Substitutions in a minibinder against pyridoxamine 5'-phosphate oxidase

A helical tryptophan, with its broad aromatic ring, is the most distinctive residue of the site examined here on pyridoxamine 5'-phosphate oxidase from Cytophagales. A 63-residue minibinder was varied against this target, each trial starting from the working design, meaning the best obtained up to that point. All structures and binding outcomes were computed, and none was measured.

Target sequence: MKTEELNKGLNKVQELIDSIEVAMITSMEANGDHRSRPMQTQKLDADGCLWFLTTKTSHKTETLKEFPQVNVSYADKQNQSYLSLTGTASLTDDPEIKKELWNPIAKAWFPKGLEDPDLTILKVQIKDAEYWDSSSSKMVQAFEIAKALITGDTYEEGEHGKVTL

Starting binder sequence: SKSPEEITEEILKEVLDSLSPEERTPPRIERDMVKKIRERGFPPDLEKELLKLAVKGAYMPGN

The two are predicted to dock like this:
């Protein structure tokens, strides 16, 4: 069972994702280069999984099969909010997940709907999350102070936090 | 009759289909969908919903 501390950290991550929405997802190419593209986040769930709609025919879909370790980053300079996630990517065609993630704009990209042969789901299982948020005044800040006292780690006031799953 | 969601989906598909390949490339796709929606003169509440969905969808499939 996840602790209240982990749940509060995930709530902060959820808050930042809802505010920013578009991630840069970075993956490794066969030549060792790291390549990024913008992607619209569909969901972060309670298990710490991020979900995206994507195409089976994209270059990243093939590369992720070999190199599934990714970074998922969100940045909002206007609100001084930043989020960096490390995790493991996988693809699924589970019809219940497709139905859950579907939204009105998706038909413009997938005209055959939920049965579109090019529709696939990108799942990212978060391993670590790190955030910087100058506007945070939530219970997460108080929680990070308590965690630092218990673990002996240095607490950084209000603008920086880490979550490990 | 069609639901509000079905109407918005049809409008957004029509707008997306009107974009050239160059206009569909991020970040232009967001700007160019917004421009075309605003040019259509939809009622304000519908325009607001269409713009919200267009921005959300602009980055959906990725590279």
């Amino acid at each position: 069972m996840k602790t209240e501390e982990l749940n509060k950290g995930l709530n902060k991550v959820q808050e930042l994702i809802d505010s920013i929405e578009v991630a840069m997802i970075t993956s490794m190419e066969a030549n060792g280069d790291h390549r990024s593209r913008p992607m619209q986040t569909q969901k972060l769930d309670a298990d710490g999984c991020l979900w995206f709609l994507t195409t089976k025919t994209s270059h990243k879909t093939e590369t992720l099969k070999e190199f599934p370790q990714v970074n998922v980053s969100y940045a909002d300079k206007q609100n001084q909010s930043y989020l960096s996630l490390t995790g493991t990517a996988s693809l699924t065609d589970d019809p219940e997940i497709k139905k859950e993630l579907w939204n009105p704009i998706a038909k413009a990209w997938f005209p055959k709907g939920l049965e579109d042969p090019d529709l696939t789901i990108l799942k990212v299982q978060i391993k670590d999350a790190e955030y910087w948020d100058s506007s945070s005044s939530k219970m997460v800040q108080a929680f990070e102070i308590a965690k630092a006292l218990i673990t002996g780690d240095t607490y950084e006031e209000g603008e920086h936090g880490k979550v490990t799953l | 009759s069609k639901s509000p969601e079905e109407i918005t989906e049809e409008i957004l598909k029509e707008v997306l289909d009107s974009l050239s390949p160059e206009e569909r490339t991020p970040p232009r796709i967001e700007r160019d969908m917004v421009k075309k929606i605003r040019e259509r003169g939809f009622p304000p509440d519908l325009e607001k919903e269409l713009l919200k969905l267009a921005v959300k969808g602009a980055y959906m499939p990725g590279n």

Trial 1 introduced I29L in the binder's second helix. The old isoleucine had no assignable contacts, because the starting design could not be placed reliably on the target. Predicted affinity was essentially unchanged. The variant also lacked a defined pose, so this exchange of similar hydrophobic side chains was not kept.

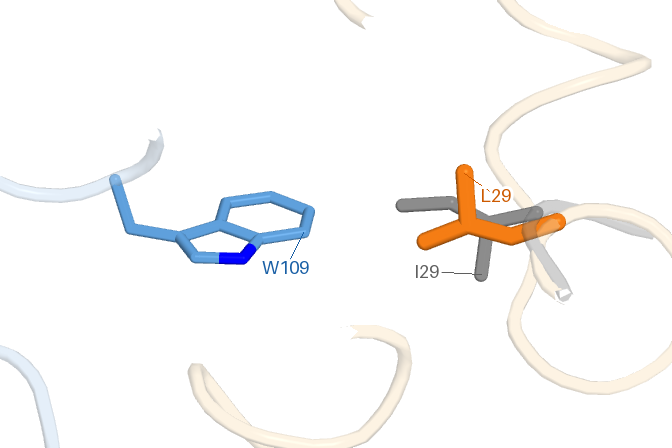
Binder substitution I29L near target W109, with the old side chain gray, the new one orange and target residues blue. These views use one predicted model apiece and draw its polar contacts as dashes; the discussion ignores those that don't recur across predictions.

Trial 2 combined K13N in the first helix with Y59G in the third, neither original residue having known contacts. The pair was expected neither to help nor to hurt. Removing a charge and an aromatic ring left the placement uncertain, and the starting sequence remained the working design.

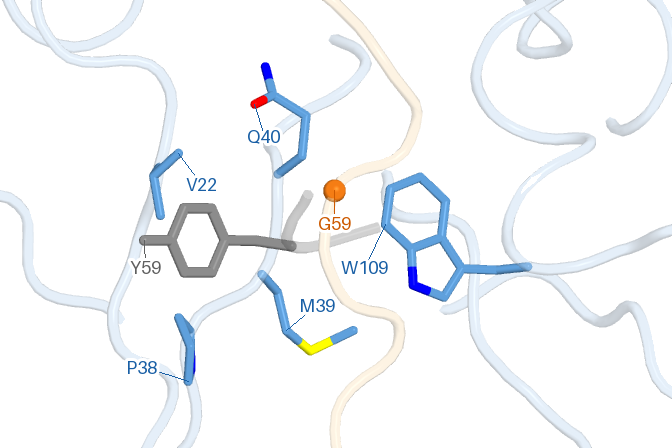
Y59G with target V22, P38, M39, Q40 and W109.

Trial 3 made Y59E, again replacing the unplaced tyrosine. Predicted affinity rose sharply, and the variant became the working design. A defined pose emerged, in which E59 lay against target V22 and P38 and formed a backbone-to-backbone hydrogen bond with target Q40. None of these contacts requires a carboxylate, so they do not explain why glutamate made the difference.

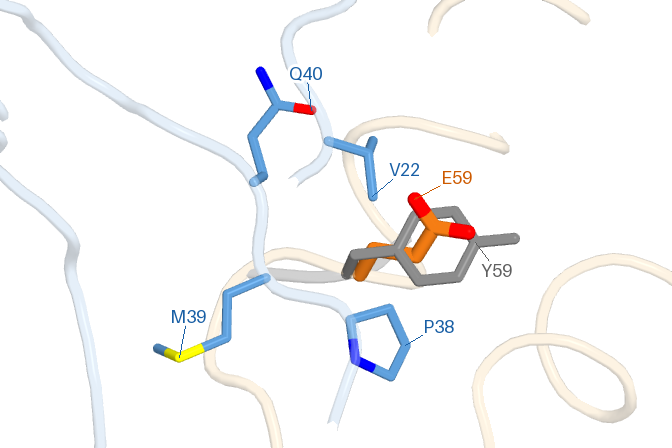
Y59E with target V22, P38, M39 and Q40.

Trial 4 paired P61V and N63Q in the binder's C-terminal loop. P61 had rested on target W109 and made backbone hydrogen bonds to target T54 and K60, while N63 only grazed target R37 and K60. The pair was predicted to strengthen binding and was carried forward. V61 kept those bonds and packed against target T54, T55, W109 and F110, whereas Q63 lightly touched target R37, S58 and K60. Binder G62 gained a backbone hydrogen bond to target K60, and binder K56 lost its packing against target E21. The branched valine plausibly filled this partly aromatic patch better than proline, although neither substitution was tested alone.

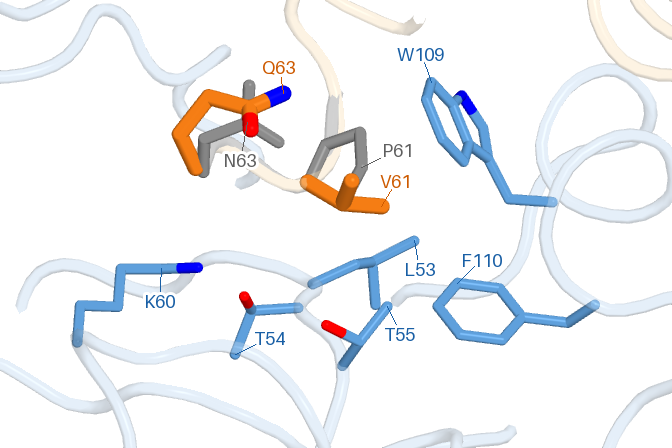
P61V and N63Q with target L53, T54, T55, K60, W109 and F110.

Trial 5 combined P26G in the second helix with K56L in the third. P26 had packed against target P38, and K56 had formed a salt bridge with target E21 while leaning on target Q40. Together the substitutions were expected to reduce affinity greatly and were discarded. The binder shifted, leaving G26 without a stable contact and L56 against target V22, P38 and M39. Binder M33 reached target W109, and binder E59 and M60 gained backbone hydrogen bonds to target K60 and T54, respectively, but binder E5, T8 and E9 all lost their packing on target I105. The new contacts apparently did not compensate for loosening the first helix and losing the proline packing and salt bridge.

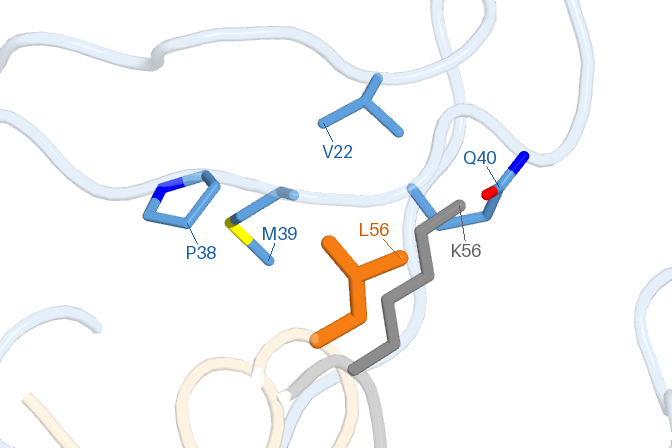
K56L with target V22, P38, M39 and Q40, the old binder superposed on the new pose.

Trial 6 introduced E9Y and A58V. In the first helix, E9 had lain across target P104, I105, K107 and A108, while A58 in the third had just brushed target W109. Predicted affinity fell steeply, and the pair was dropped. No reliable pose remained. Both replacements added bulk and may have crowded the target helix, but their effects could not be separated.

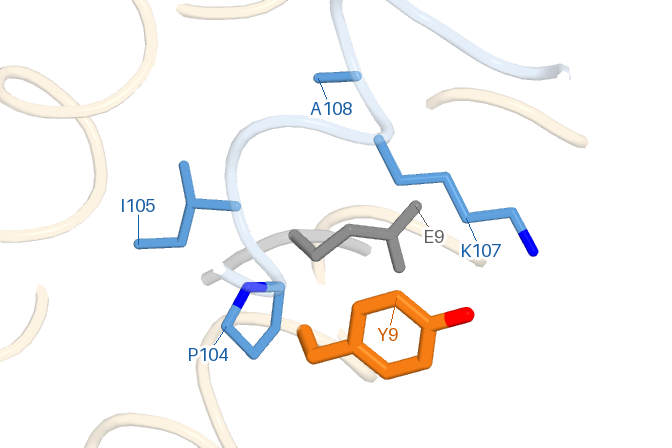
E9Y with target P104, I105, K107 and A108.

Trial 7 made L16Q, replacing a first-helix leucine that packed against target A108 and W109. This substitution was expected to hurt considerably and was not retained. The binder could no longer be positioned with confidence. A methyl group and an indole ring offer a largely nonpolar surface, which probably suited leucine better than a polar amide.

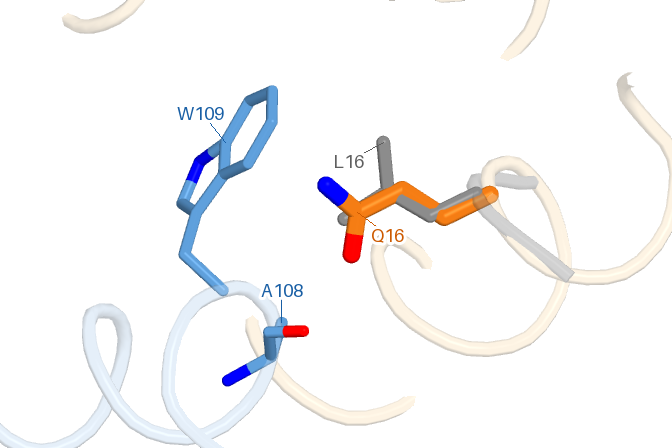
L16Q with target A108 and W109, the variant superposed on the earlier design's pose.

Trial 8 shortened the side chain spanning target P104, I105, K107 and A108 through E9A. A large fall in predicted affinity followed, and glutamate was kept. A9 made only marginal contact with target P104 and A108, and binder E59 lost its packing on target P38. Alanine was probably too short to cover this stretch of helix.

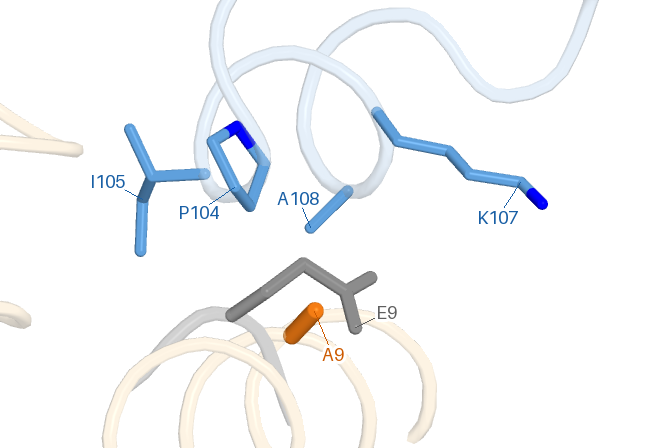
E9A with target P104, I105, K107 and A108.

Trial 9 combined E9R with K56L, altering both the glutamate on target P104, I105, K107 and A108 and the lysine that contacted target E21 and Q40. The combination was predicted to weaken binding severely and was set aside. It yielded no dependable pose. Arginine would bring positive charge near target K107, and leucine cannot form a salt bridge, so either could have contributed.

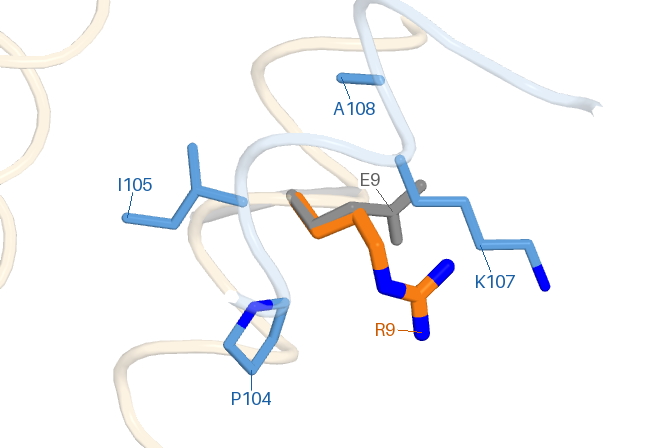
E9R with target P104, I105, K107 and A108, the variant superposed on the earlier design's pose.

Trial 10 made two first-helix substitutions, E5M and L12V. E5 had packed against target P104 and I105, and L12 against target A108 and W109. Predicted affinity fell a long way, and neither was adopted. The placement became uncertain. Valine is shorter than leucine and less favorable in a helix, making it a plausible cause, though a role for methionine was not excluded.

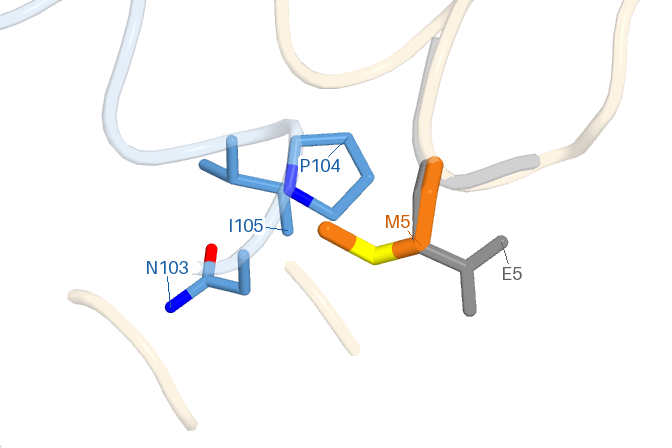
E5M with target N103, P104 and I105, the variant superposed on the earlier design's pose.

Trial 11 introduced T8V at a first-helix position touching target I105. Despite the similar shapes of the two side chains, the substitution was expected to reduce affinity markedly, so threonine stayed. The variant had no well-defined pose. The loss of the hydroxyl may have mattered, but T8 made no identified hydrogen bond to the target, and the contacts left the result unexplained.

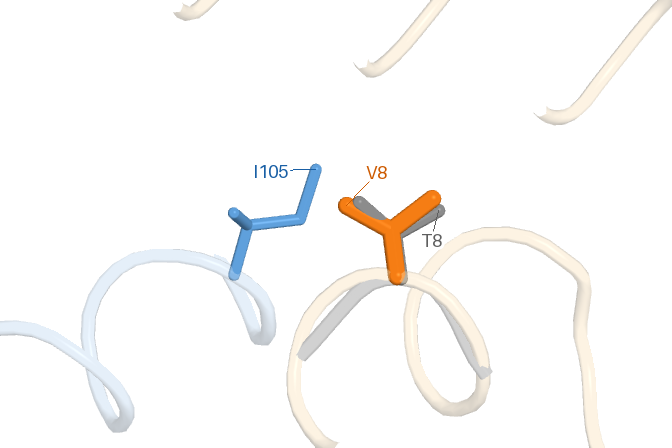
T8V with target I105, the variant superposed on the earlier design's pose.

Trial 12 made E9F, again replacing the glutamate lying over target P104, I105, K107 and A108. Phenylalanine was predicted to weaken binding greatly and was rejected. The pose was again unresolved. Taken with the alanine, tyrosine and arginine variants, this suggested a preference for glutamate's moderate length and negative charge, although no salt bridge with target K107 was seen.

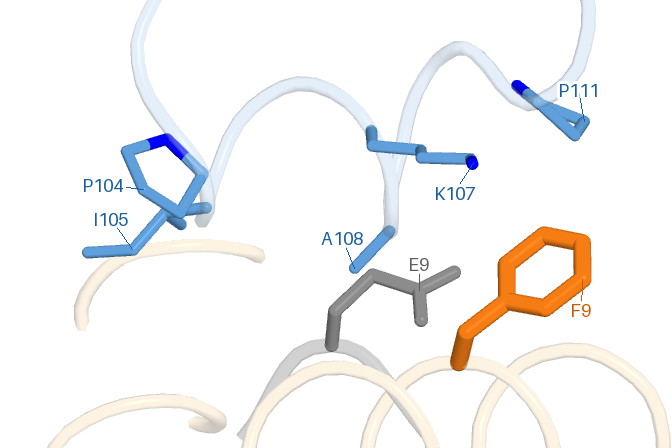
E9F with target P104, I105, K107, A108 and P111.

Trial 13 paired L16G with K56T. The leucine had covered target A108 and W109, and the lysine had reached target E21 and Q40. These substitutions were expected to hurt badly, and the working design was left as it was. No trustworthy placement was obtained. Glycine removes the hydrophobic side chain and tends to destabilize helices, while threonine is short and uncharged, so the loss could have come from either position.

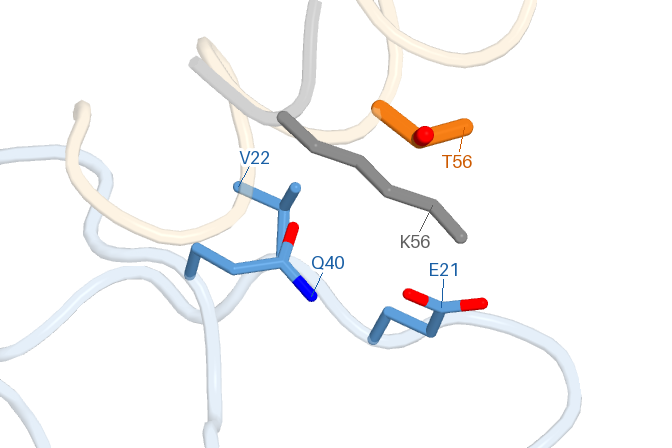
K56T with target E21, V22 and Q40, the variant superposed on the earlier design's pose.

Trial 14 made E59Y, returning to the original residue in place of the glutamate that packed against target V22 and P38 and bonded through its backbone to target Q40. The substitution was expected to enhance affinity, and this variant became the working design. Y59 preserved those contacts and added packing against target Q40, although binder G62 lost its hydrogen bond to target K60. The ring probably covered this strand surface more fully. Tyrosine had given no defined pose in the starting design, so its benefit appeared to depend on the loop now carrying V61 and Q63.

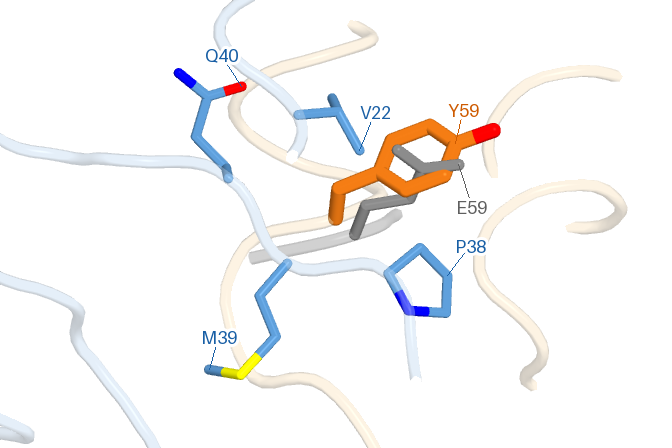
E59Y with target V22, P38, M39 and Q40.

Trial 15 combined L12F and P26A, replacing the leucine on target A108 and W109 and the proline on target P38. Predicted affinity fell substantially, and both were discarded. F12 packed against target I105 instead, and A26 only skimmed target W109. Binder E5 lost its packing on target I105, binder E9 on target A108, and binder L16 on target W109. The larger ring may have displaced the first helix, though the loss of proline could also have contributed.

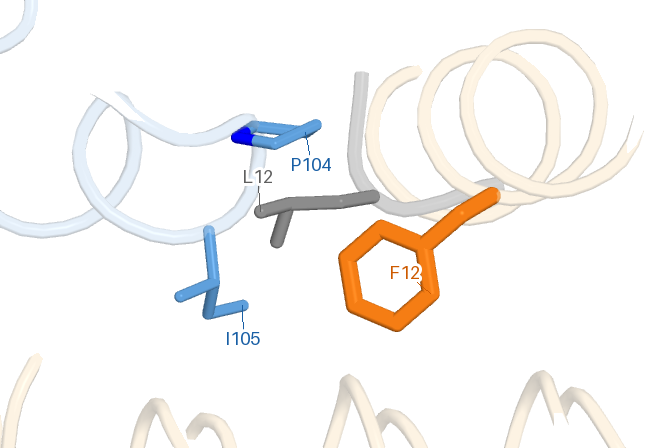
L12F with target P104 and I105, the old binder superposed on the new pose.

Trial 16 introduced E5H in the first helix and L53A in the third. Binder E5 had contacted target P104 and I105, and binder L53 had also packed against I105. Predicted affinity held about level, and the working design was retained. H5 kept both contacts, while A53 scarcely reached target I105. Both positions seemed to allow some variation, unless opposing effects cancelled.

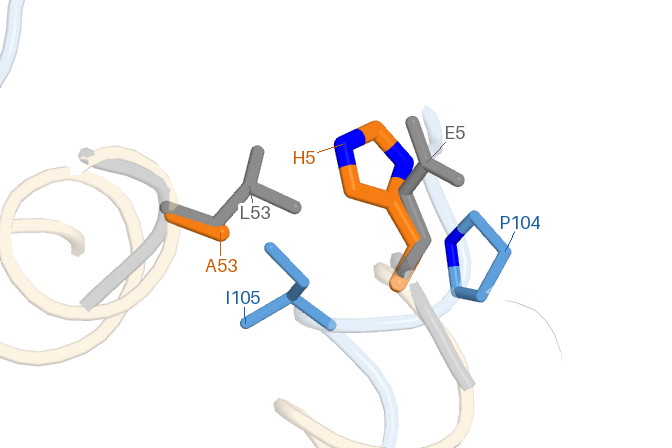
E5H and L53A with target P104 and I105.

The best design overall was that of trial 14. It differed from the start only by P61V and N63Q, yet it had a confidently modelled interface and far higher predicted affinity.

Final binder sequence: SKSPEEITEEILKEVLDSLSPEERTPPRIERDMVKKIRERGFPPDLEKELLKLAVKGAYMVGQ

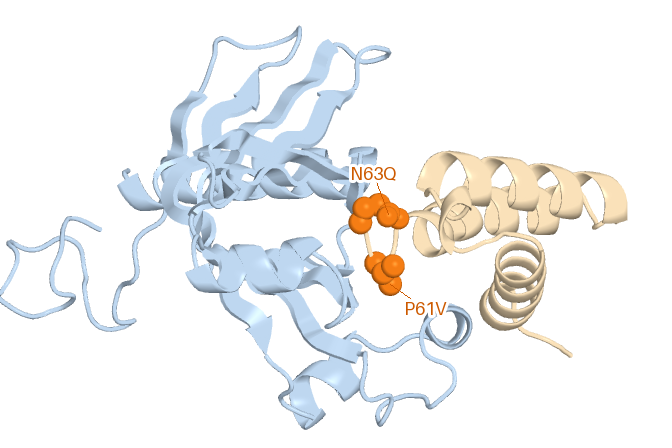
The final complex, with the target pale blue, the binder pale orange and side chains differing from the start as orange spheres.

Overall, the predictions favored a binder that enclosed target W109 with medium-sized nonpolar side chains, here L12, L16, I29, M60 and V61, while binder G57 hydrogen-bonded to it through the backbone. Along the target helix from P104 to A108, they favored threonine at binder position 8 and glutamate at 9, with apparently more latitude at 5 and 53. On the target strands, the preferred arrangement placed binder P26 on P38, binder K56 on Q40, and binder Y59 across V22, P38 and Q40. The loop bearing V61 and Q63 supplied backbone hydrogen bonds to target T54 and K60. The predictions argued against glutamine at binder position 16, valine at 8, and small or aromatic residues at 9. They also disfavored resizing L12, replacing P26 or K56, and placing arginine at 9, although those changes were examined only in combinations.